Mutational analysis of a minibinder designed against a Paenibacillus dipeptidase

The target is a dipeptidase from Paenibacillus, and the sequence used may represent one domain of the enzyme. The site consists of a β-strand, the loops around it, and a neighbouring helix that presents both hydrophobic side chains and arginines.

Target sequence: MEPANGGISRYGIRFIERLNKLGIIVDTGHCGKQTTLDACRYSQTPVVASHTGVEAIFPHERCKSDEEILAIAGTGGVIGIFAMPWFVHSDPNHTTIDHVLDHMDYVVKLVGVDHVGIGTDWPMSDVMWALVYFKEHIAPKLGFAPGDGPSTETVAGLEKYSYFNNFTRGLVARGYSDGEIAKLMGGNWLRVFEQICG

Starting binder, 85 residues: SLDDIKAVRSRFFFRDEDGDLRVVVFNYYDDGFPDDDNRFDSLDDYLDFIEDFLDDNPNIEYAELSMFDDFDGDDDDSLSFYWFG

Computed backbone of the complex, before any changes:
């Protein structure tokens, strides 16, 4: 029996091990700290955080501590930085792309450029549809959702395309190379999906 | 924390013959939840079913699974899993 201090039970560990053998990706985006650490300890494949932030920058339950970030990267995984303002900065009305890039920059400095990507706060099914489309077409579409979004979101898809370009401009301004930007903008996600799912 | 798993939900996505997106949902609930549909005797039986379902349905394009320690809670304390066909 696991202690009552949080984390994953022995039964939950067996569950992770079964899912690892099926090529199923383990995501800690909605986990507490001990659950995240246990997932990283027991998973035999890379562990991801589909959308999170950096606790050292914004102390929030949805954000990951340095320990969690190191653990995820140690599995070979990817930390997806929350691309939406209300979990990145204490004042969402004054949150900018630079606030999001500050979180990315922090994680890159802590664990290197191979373990960081763009995360989203969309429903999991929407995130997974984007990733399936990416896998099938080998094109990074993180932060860009062309076609049949909600009607204002189709016009906002133009906004999201502009937002995606603003990420790239911001990364250039921060001194990232083209190769590093390619990783951060989708290449790291592709690496992990190919590694886990084949 | 997931030291007391209360529920697991899986959603399987596929396209029908017309190309429309469809979803099938399977839920597992721990003992004591009064529900008369899709109840499995144990988490092991549920996982065996999910594994067989994936094997039997090669047209599944994507799936997501979530483990919860509180069925009535939101997604603050859940572990999620993704599968690609």
């Amino acid at each position: 029996m696991e202690p009552a201090n949080g984390g994953i039970s022995r039964y939950g560990i067996r569950f992770i091990e079964r899912l690892n053998k099926l090529g199923i990706i383990v995501d800690t985006g909605h986990c507490g700290k001990q659950t995240t650490l246990d997932a990283c300890r027991y998973s035999q494949t890379p562990v991801v955080a589909s959308h999170t932030g950096v606790e050292a920058i914004f102390p929030h339950e949805r954000c990951k501590s340095d320990e969690e970030i190191l653990a995820i990267a140690g599995t070979g995984g990817v930390i997806g930085i929350f691309a939406m303002p209300w979990f990145v900065h204490s004042d969402p009305n004054h949150t900018t792309i630079d606030h999001v890039l500050d979180h990315m920059d922090y994680v890159v400095k802590l664990v290197g450029v191979d373990h960081v990507g763009i995360g989203t706060d969309w429903p999991m099914s929407d995130v997974m549809w984007a990733l399936v489309y990416f896998k099938e077409h080998i094109a990074p579409k993180l932060g860009f959702a062309p076609g049949d979004g909600p009607s204002t979101e189709t016009v906002a898809g133009l906004e999201k395309y502009s937002y995606f370009n603003n990420f790239t401009r911001g990364l250039v301004a921060r001194g990232y190379s083209d190769g590093e930007i390619a990783k951060l903008m989708g290449g790291n996600w592709l690496r992990v999906f190919e590694q886990i799912c084949g | 924390s997931l030291d007391d798993i209360k529920a697991v939900r899986s959603r399987f996505f596929f396209r029908d013959e017309d190309g429309d997106l469809r979803v099938v949902v399977f839920n597992y609930y721990d003992d004591g939840f009064p529900d008369d549909d899709n109840r499995f005797d144990s988490l092991d039986d549920y996982l065996d079913f999910i594994e067989d379902f994936l094997d039997d349905n090669p047209n599944i394009e994507y799936a997501e699974l979530s483990m919860f320690d509180d069925f009535d809670g939101d997604d603050d304390d859940s572990l999620s899993f993704y599968w690609f066909g």

All structures and effects on binding described here are computational predictions, not measurements.

In the starting model, the binder's fourth strand pairs with the target, with backbone hydrogen bonds from binder Ser78, Ser80 and Tyr82 to target His30, Asp27 and Ile25, respectively. Binder Leu79 and Phe81 lie against a hydrophobic surface that includes target Ile16 and Val26. On the binder's first helix, Asp44, Asp48 and Glu51 form salt bridges with target Arg18, and Asp44 also reaches Arg14. Each mutant is made from the running best, initially the starting design, and compared with it.

(1) Phe13 to Gln, in the binder's first strand, is expected to reduce affinity. Phe13 has no persistent contact with the target, and the mutant cannot be placed on the target with confidence, so direct contacts do not explain the result. One possibility is that the aromatic ring supports the binder's own fold in a way that a flexible, polar glutamine cannot. Phe13 is retained.

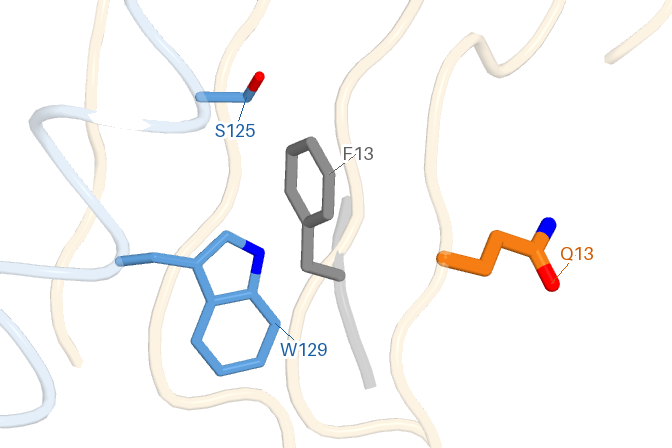
Binder Phe13 to Gln, with the mutant superimposed on the earlier pose near target Ser125 and Trp129; the old side chain is gray, the new one orange and the target residues blue. Throughout, dashed lines are the polar contacts of just the one model drawn; a bond that most other predictions lack is treated as absent in the text.

(2) The combination of Leu47 to Arg, in the first helix, and Tyr82 to Trp, in the fourth strand, gives a poorer predicted binder. In the running best, Leu47 rests against target Phe15 and Arg18, while Tyr82 hydrogen-bonds to target Asp27 and touches Ile25 and Met124. No reliable binding mode emerges for the mutant. Arginine would bring positive charge close to target Arg18, and tryptophan may be too bulky beside Asp27, but the two effects cannot be separated. Neither mutation is kept.

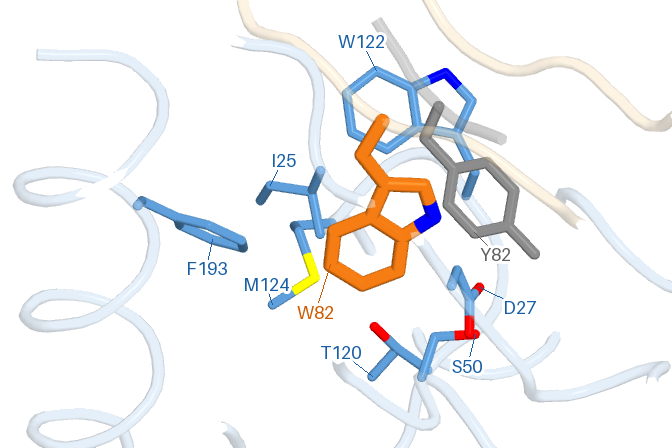
Binder Tyr82 to Trp, with target residues including Ile25, Asp27, Trp122 and Met124.

(3) Met67 to Phe, in the third strand, together with Asp75 to Thr, in the following loop, is disfavored by the calculation. Met67 originally contacts target Phe15, and Asp75 only grazes target His30. The mutant's position on the target is uncertain. A rigid ring may fit against Phe15 less readily than an adaptable methionine does, although the loop mutation could also be responsible. The starting design remains the running best.

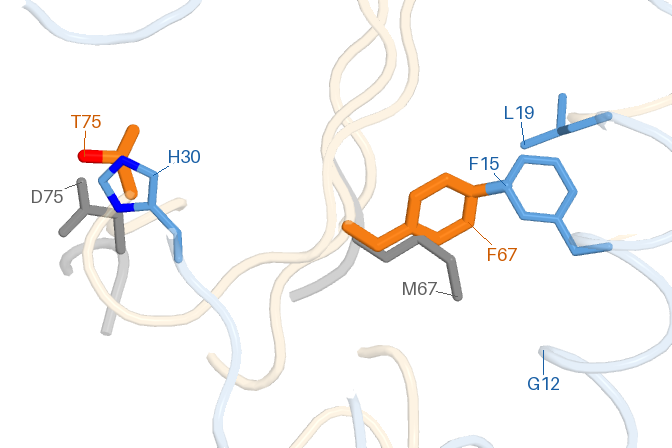
Binder Met67 to Phe and Asp75 to Thr, with target Gly12, Phe15, Leu19 and His30.

(4) With Val8 to Ala in the first strand and Ser78 to Tyr in the fourth, the mutant is predicted to bind worse. Val8 makes no consistent target contact, whereas Ser78 pairs through its backbone with target His30. The mutant yields no dependable model of the complex. Alanine is smaller than valine and less suited to β-strands, so it might weaken the binder's sheet, but this pair alone cannot identify the cause. Both mutations are discarded.

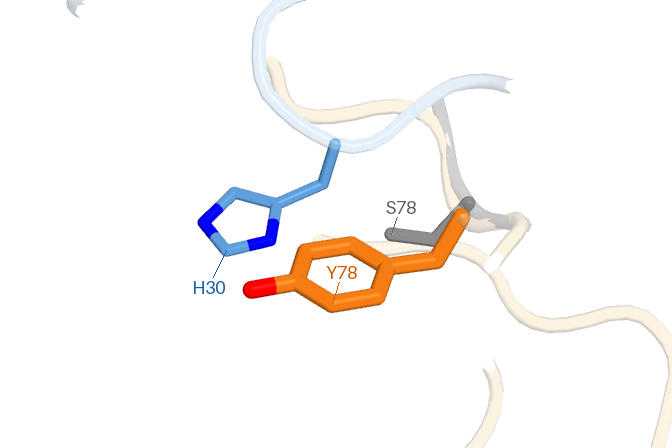
Binder Ser78 to Tyr beside target His30.

(5) The loop mutation Asp75 to His leaves predicted affinity about the same. The aspartate's marginal contact with target His30 disappears, and histidine finds no lasting partner. Elsewhere, binder Leu2 gains a backbone hydrogen bond to target Ser9, binder Asp77 meets target Thr35, and binder Asp76 is no longer near the like-charged target Glu61. However, binder Ser78 loses its backbone bond to His30, so gains and losses may cancel. Asp75 stays.

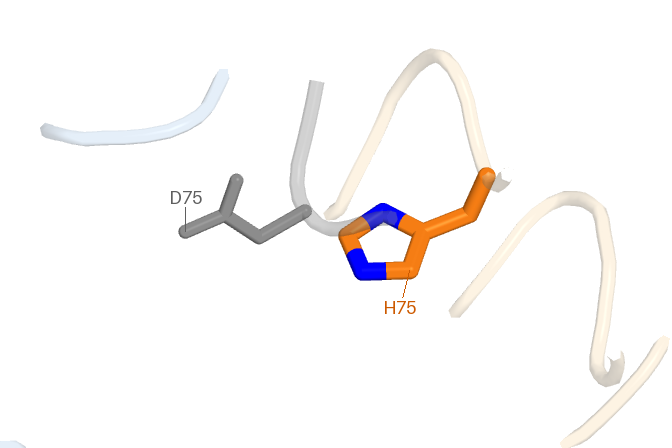
Binder Asp75 to His, with the earlier binder superimposed on the new pose and no target residue near enough to draw.

(6) Tyr82 to His, in the fourth strand, is expected to enhance affinity. Histidine preserves both the backbone pairing with target Ile25 and the hydrogen bond to target Asp27, but its ring now lies against Trp122 instead of Ile25 and Met124. Binder Ser1 also gains a hydrogen bond to the backbone of target Gly7. A compact, polar ring plausibly serves the Asp27 carboxylate with less crowding than the longer tyrosine. This mutant becomes the running best.

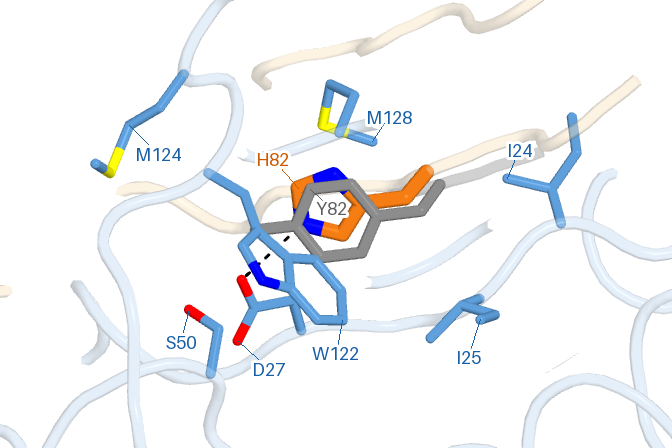
Binder Tyr82 to His, with target residues including Ile25, Asp27, Trp122 and Met124.

(7) Asp44 to Glu, in the first helix, is neither favored nor disfavored by the calculation. In the running best, Asp44 forms a salt bridge and a hydrogen bond with target Arg18, whereas glutamate merely brushes Tyr11, Phe15 and Arg18. Some other contacts also lapse, including the bond from binder Ser1 to target Gly7. Keeping a negative charge near the arginines may matter more than this particular salt bridge. The mutation is not adopted.

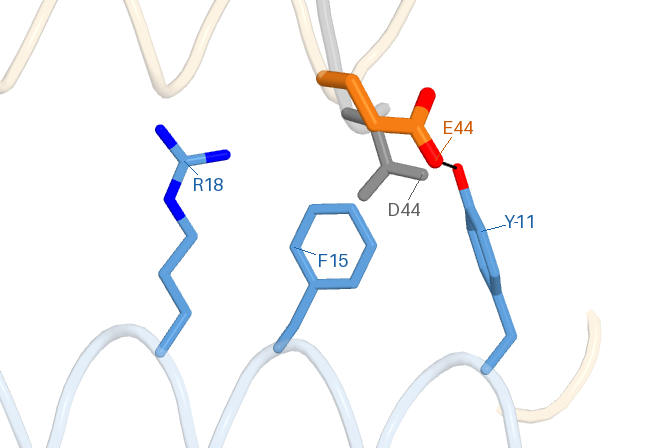
Binder Asp44 to Glu, with target Tyr11, Phe15 and Arg18.

(8) Ser78 to Tyr, now alone, gives a comparable predicted binder. The fourth strand keeps its backbone bond to target His30, and the tyrosine adds both packing and a hydrogen bond with that residue. At the strand's other end, binder Phe84 loses contact with target Leu131. The tolerance of tyrosine suggests that Val8 to Ala was the liability in mutant 4, although the backgrounds differ at position 82. Ser78 is retained.

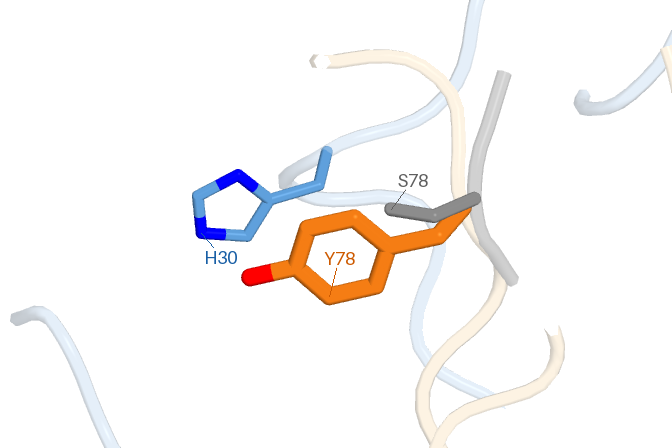
Binder Ser78 to Tyr, shown with target His30.

(9) With Trp83 to Tyr, in the fourth strand, the modelled interface improves. Both rings rest on target Ile24. Binder Leu2 gains contact with target Ile8, while binder Phe81 loses its contact with Ile24 and binder Ser1 its bond to target Gly7. These shifts do not clearly explain the gain, though the smaller ring may sit more comfortably against Ile24. Tyr83 is carried forward with His82.

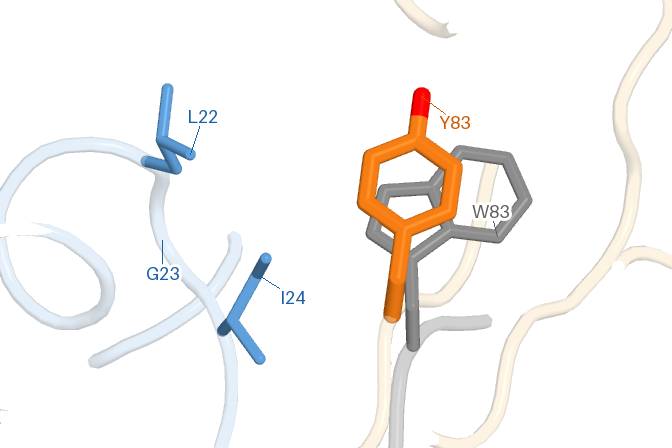
Binder Trp83 to Tyr, with target Leu22, Gly23 and Ile24.

(10) On this new background, Ser78 to Tyr has no appreciable effect on predicted binding. Tyrosine again keeps serine's backbone pairing while adding a hydrogen bond and packing with target His30, and binder Asp77 gains a backbone bond to the same residue. Extra contacts with this target loop thus appear to be worth little. The running best is unchanged.

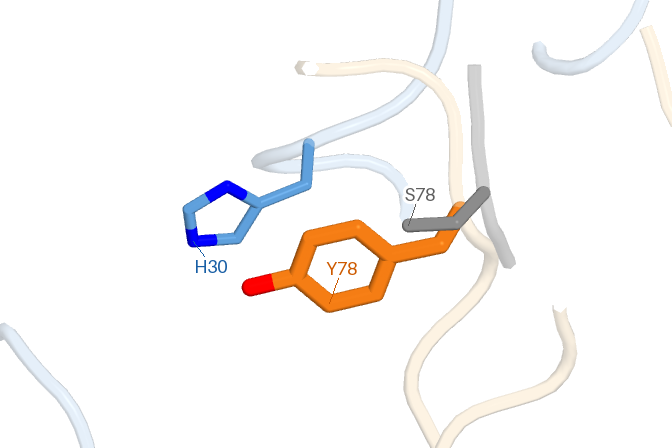
Target His30 and the binder mutation Ser78 to Tyr.

(11) Leu43 to Phe, in the first helix, is predicted to bind about as well as the running best. Leucine contacts target Phe15, whereas phenylalanine leans on Tyr11, and binder Tyr62 picks up a contact with target Met128. Exchanging one hydrophobic partner for another on the same helix seems to be an even trade. Leu43 is kept.

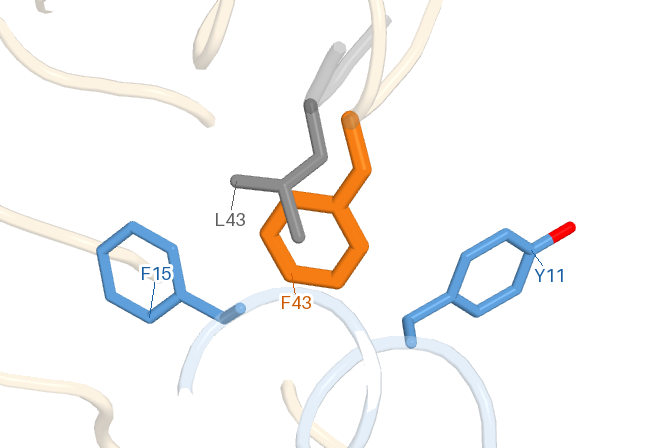
Binder Leu43 to Phe, with target Tyr11 and Phe15.

(12) Phe13 to Tyr, in the first strand, combined with Leu65 to Ile, in the third, gives a better predicted binder. Position 13 has no regular target contact before or after. Leu65 only skims target Phe15 and Leu19, whereas Ile65 settles against Leu19. The β-branched isoleucine suits a strand and may fill this space better, while tyrosine, unlike the earlier glutamine, preserves an aromatic ring. Neither mutation is tested alone, so the gain belongs to the pair, and both enter the running best.

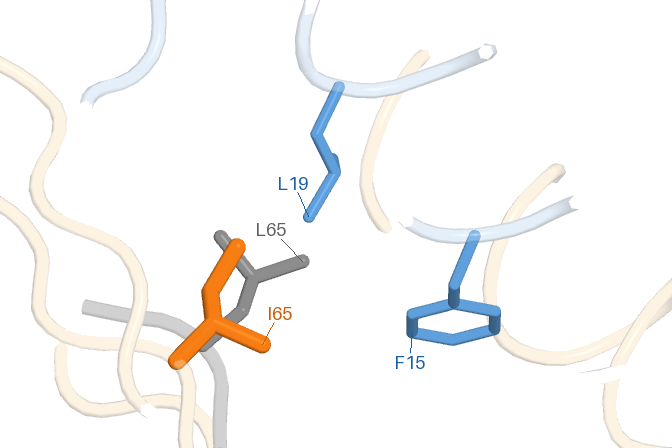
Binder Leu65 to Ile, with target Phe15 and Leu19.

(13) Asp44 to Glu, repeated on the updated design, leaves expected affinity essentially unchanged. Here the aspartate on the first helix forms a salt bridge with target Arg14, and glutamate makes only glancing contact with Arg14 and Arg18. As in mutant 7, the precise pairing appears dispensable when the charge is conserved. Asp44 remains.

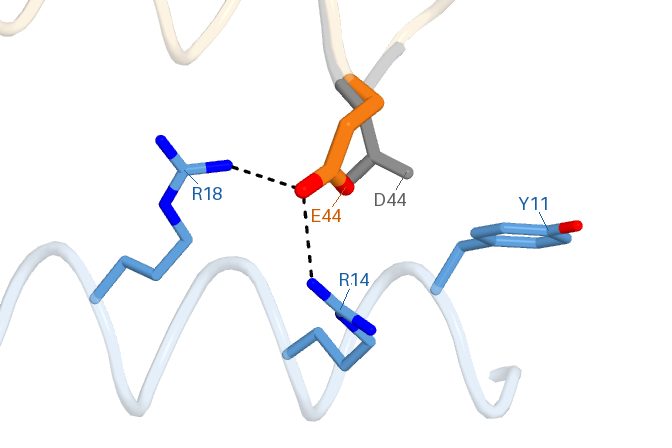
Binder Asp44 to Glu, with target Tyr11, Arg14 and Arg18.

(14) Asp44 to Glu together with the loop mutation Asn59 to Asp is neutral in the calculation. The salt bridge to target Arg14 gives way to a faint contact with Arg18, and neither residue at position 59 engages the target. Binder Phe84 gains contact with target Trp122, while binder Leu43 loses target Phe15. The added negative charge presumably contributes little without a partner. Neither mutation is carried forward.

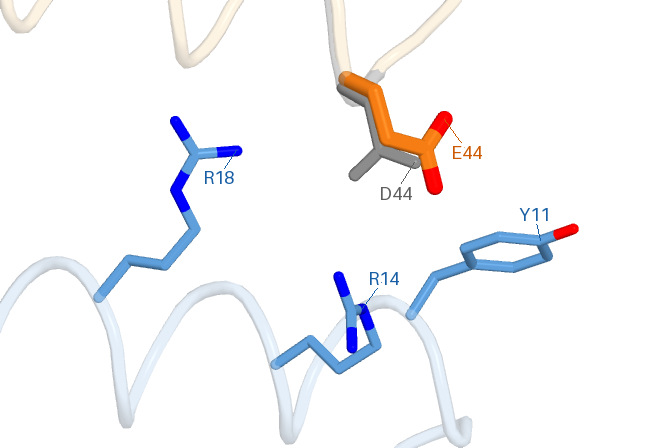
Target Tyr11, Arg14 and Arg18 around the binder mutation Asp44 to Glu.

(15) With Asp55 to Lys in the first helix and Gly73 to Ile in the loop before the fourth strand, the modelled interface deteriorates. Neither position contacts the target consistently in either design, but contacts just beyond position 73 rearrange. Binder Asp77 loses its hydrogen bonds to target Gly32 and Thr35, and binder Leu79 shifts from target Cys31 to Thr35. Binder Asp76 gains a hydrogen bond with target His30 and a salt bridge with Arg62, apparently without compensating. Replacing a flexible glycine may distort the loop, although an effect of the charge reversal cannot be excluded. The mutant is set aside.

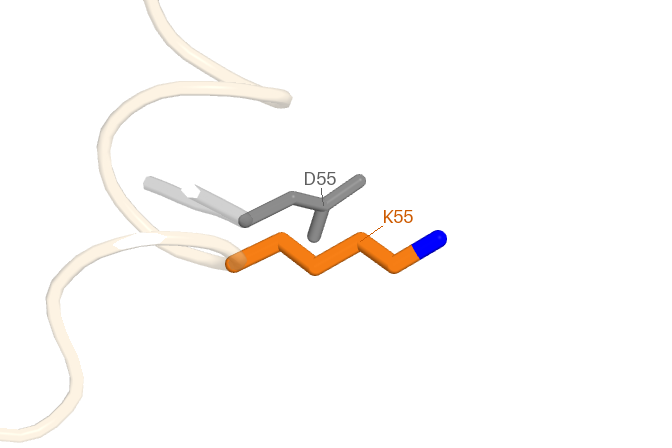
Binder Asp55 to Lys, with no target residue close enough to be shown.

The best design overall is mutant 12, which carries Phe13 to Tyr, Leu65 to Ile, Tyr82 to His and Trp83 to Tyr. It is predicted to bind far better than the starting design, and its interface is modelled with confidence.

Final binder sequence: SLDDIKAVRSRFYFRDEDGDLRVVVFNYYDDGFPDDDNRFDSLDDYLDFIEDFLDDNPNIEYAEISMFDDFDGDDDDSLSFHYFG

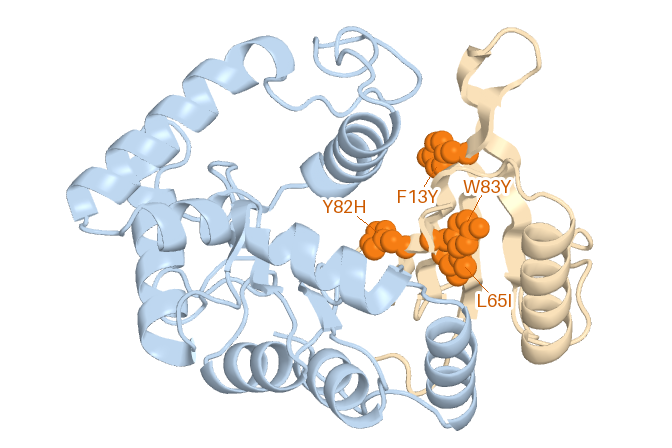
The final complex, with the target in pale blue, the binder in pale orange and the side chains that differ from the start as orange spheres.

For this target, the predictions favor a binder strand that pairs through positions 78, 80 and 82 with the backbone of target His30, Asp27 and Ile25. Hydrophobic side chains at binder positions 79, 81 and 84 cover target Ile16, Leu19, Ile25 and Val26. The individually supported gains both involve smaller rings on this strand: histidine at 82, hydrogen-bonded to target Asp27, and tyrosine at 83, against target Ile24.

Beside the strand, the favored design meets the target helix with nonpolar Leu43, Leu47, Ile65 and Met67, and complements target Arg14 and Arg18 with acidic residues at 44, 48 and 51; either acid serves at 44. The backbone of binder residues 2 and 3 holds the loop around target Gly7, and binder Asp77 bonds to target Gly32 and Thr35. Aromatic replacements at binder positions 43 and 78 bring no predicted benefit, and glutamine at 13 is disfavored despite that position's lack of direct contacts. Alanine at 8, arginine at 47, lysine at 55, phenylalanine at 67, isoleucine at 73, threonine at 75 and tryptophan at 82 also warrant caution, although each is disfavored only as part of a pair.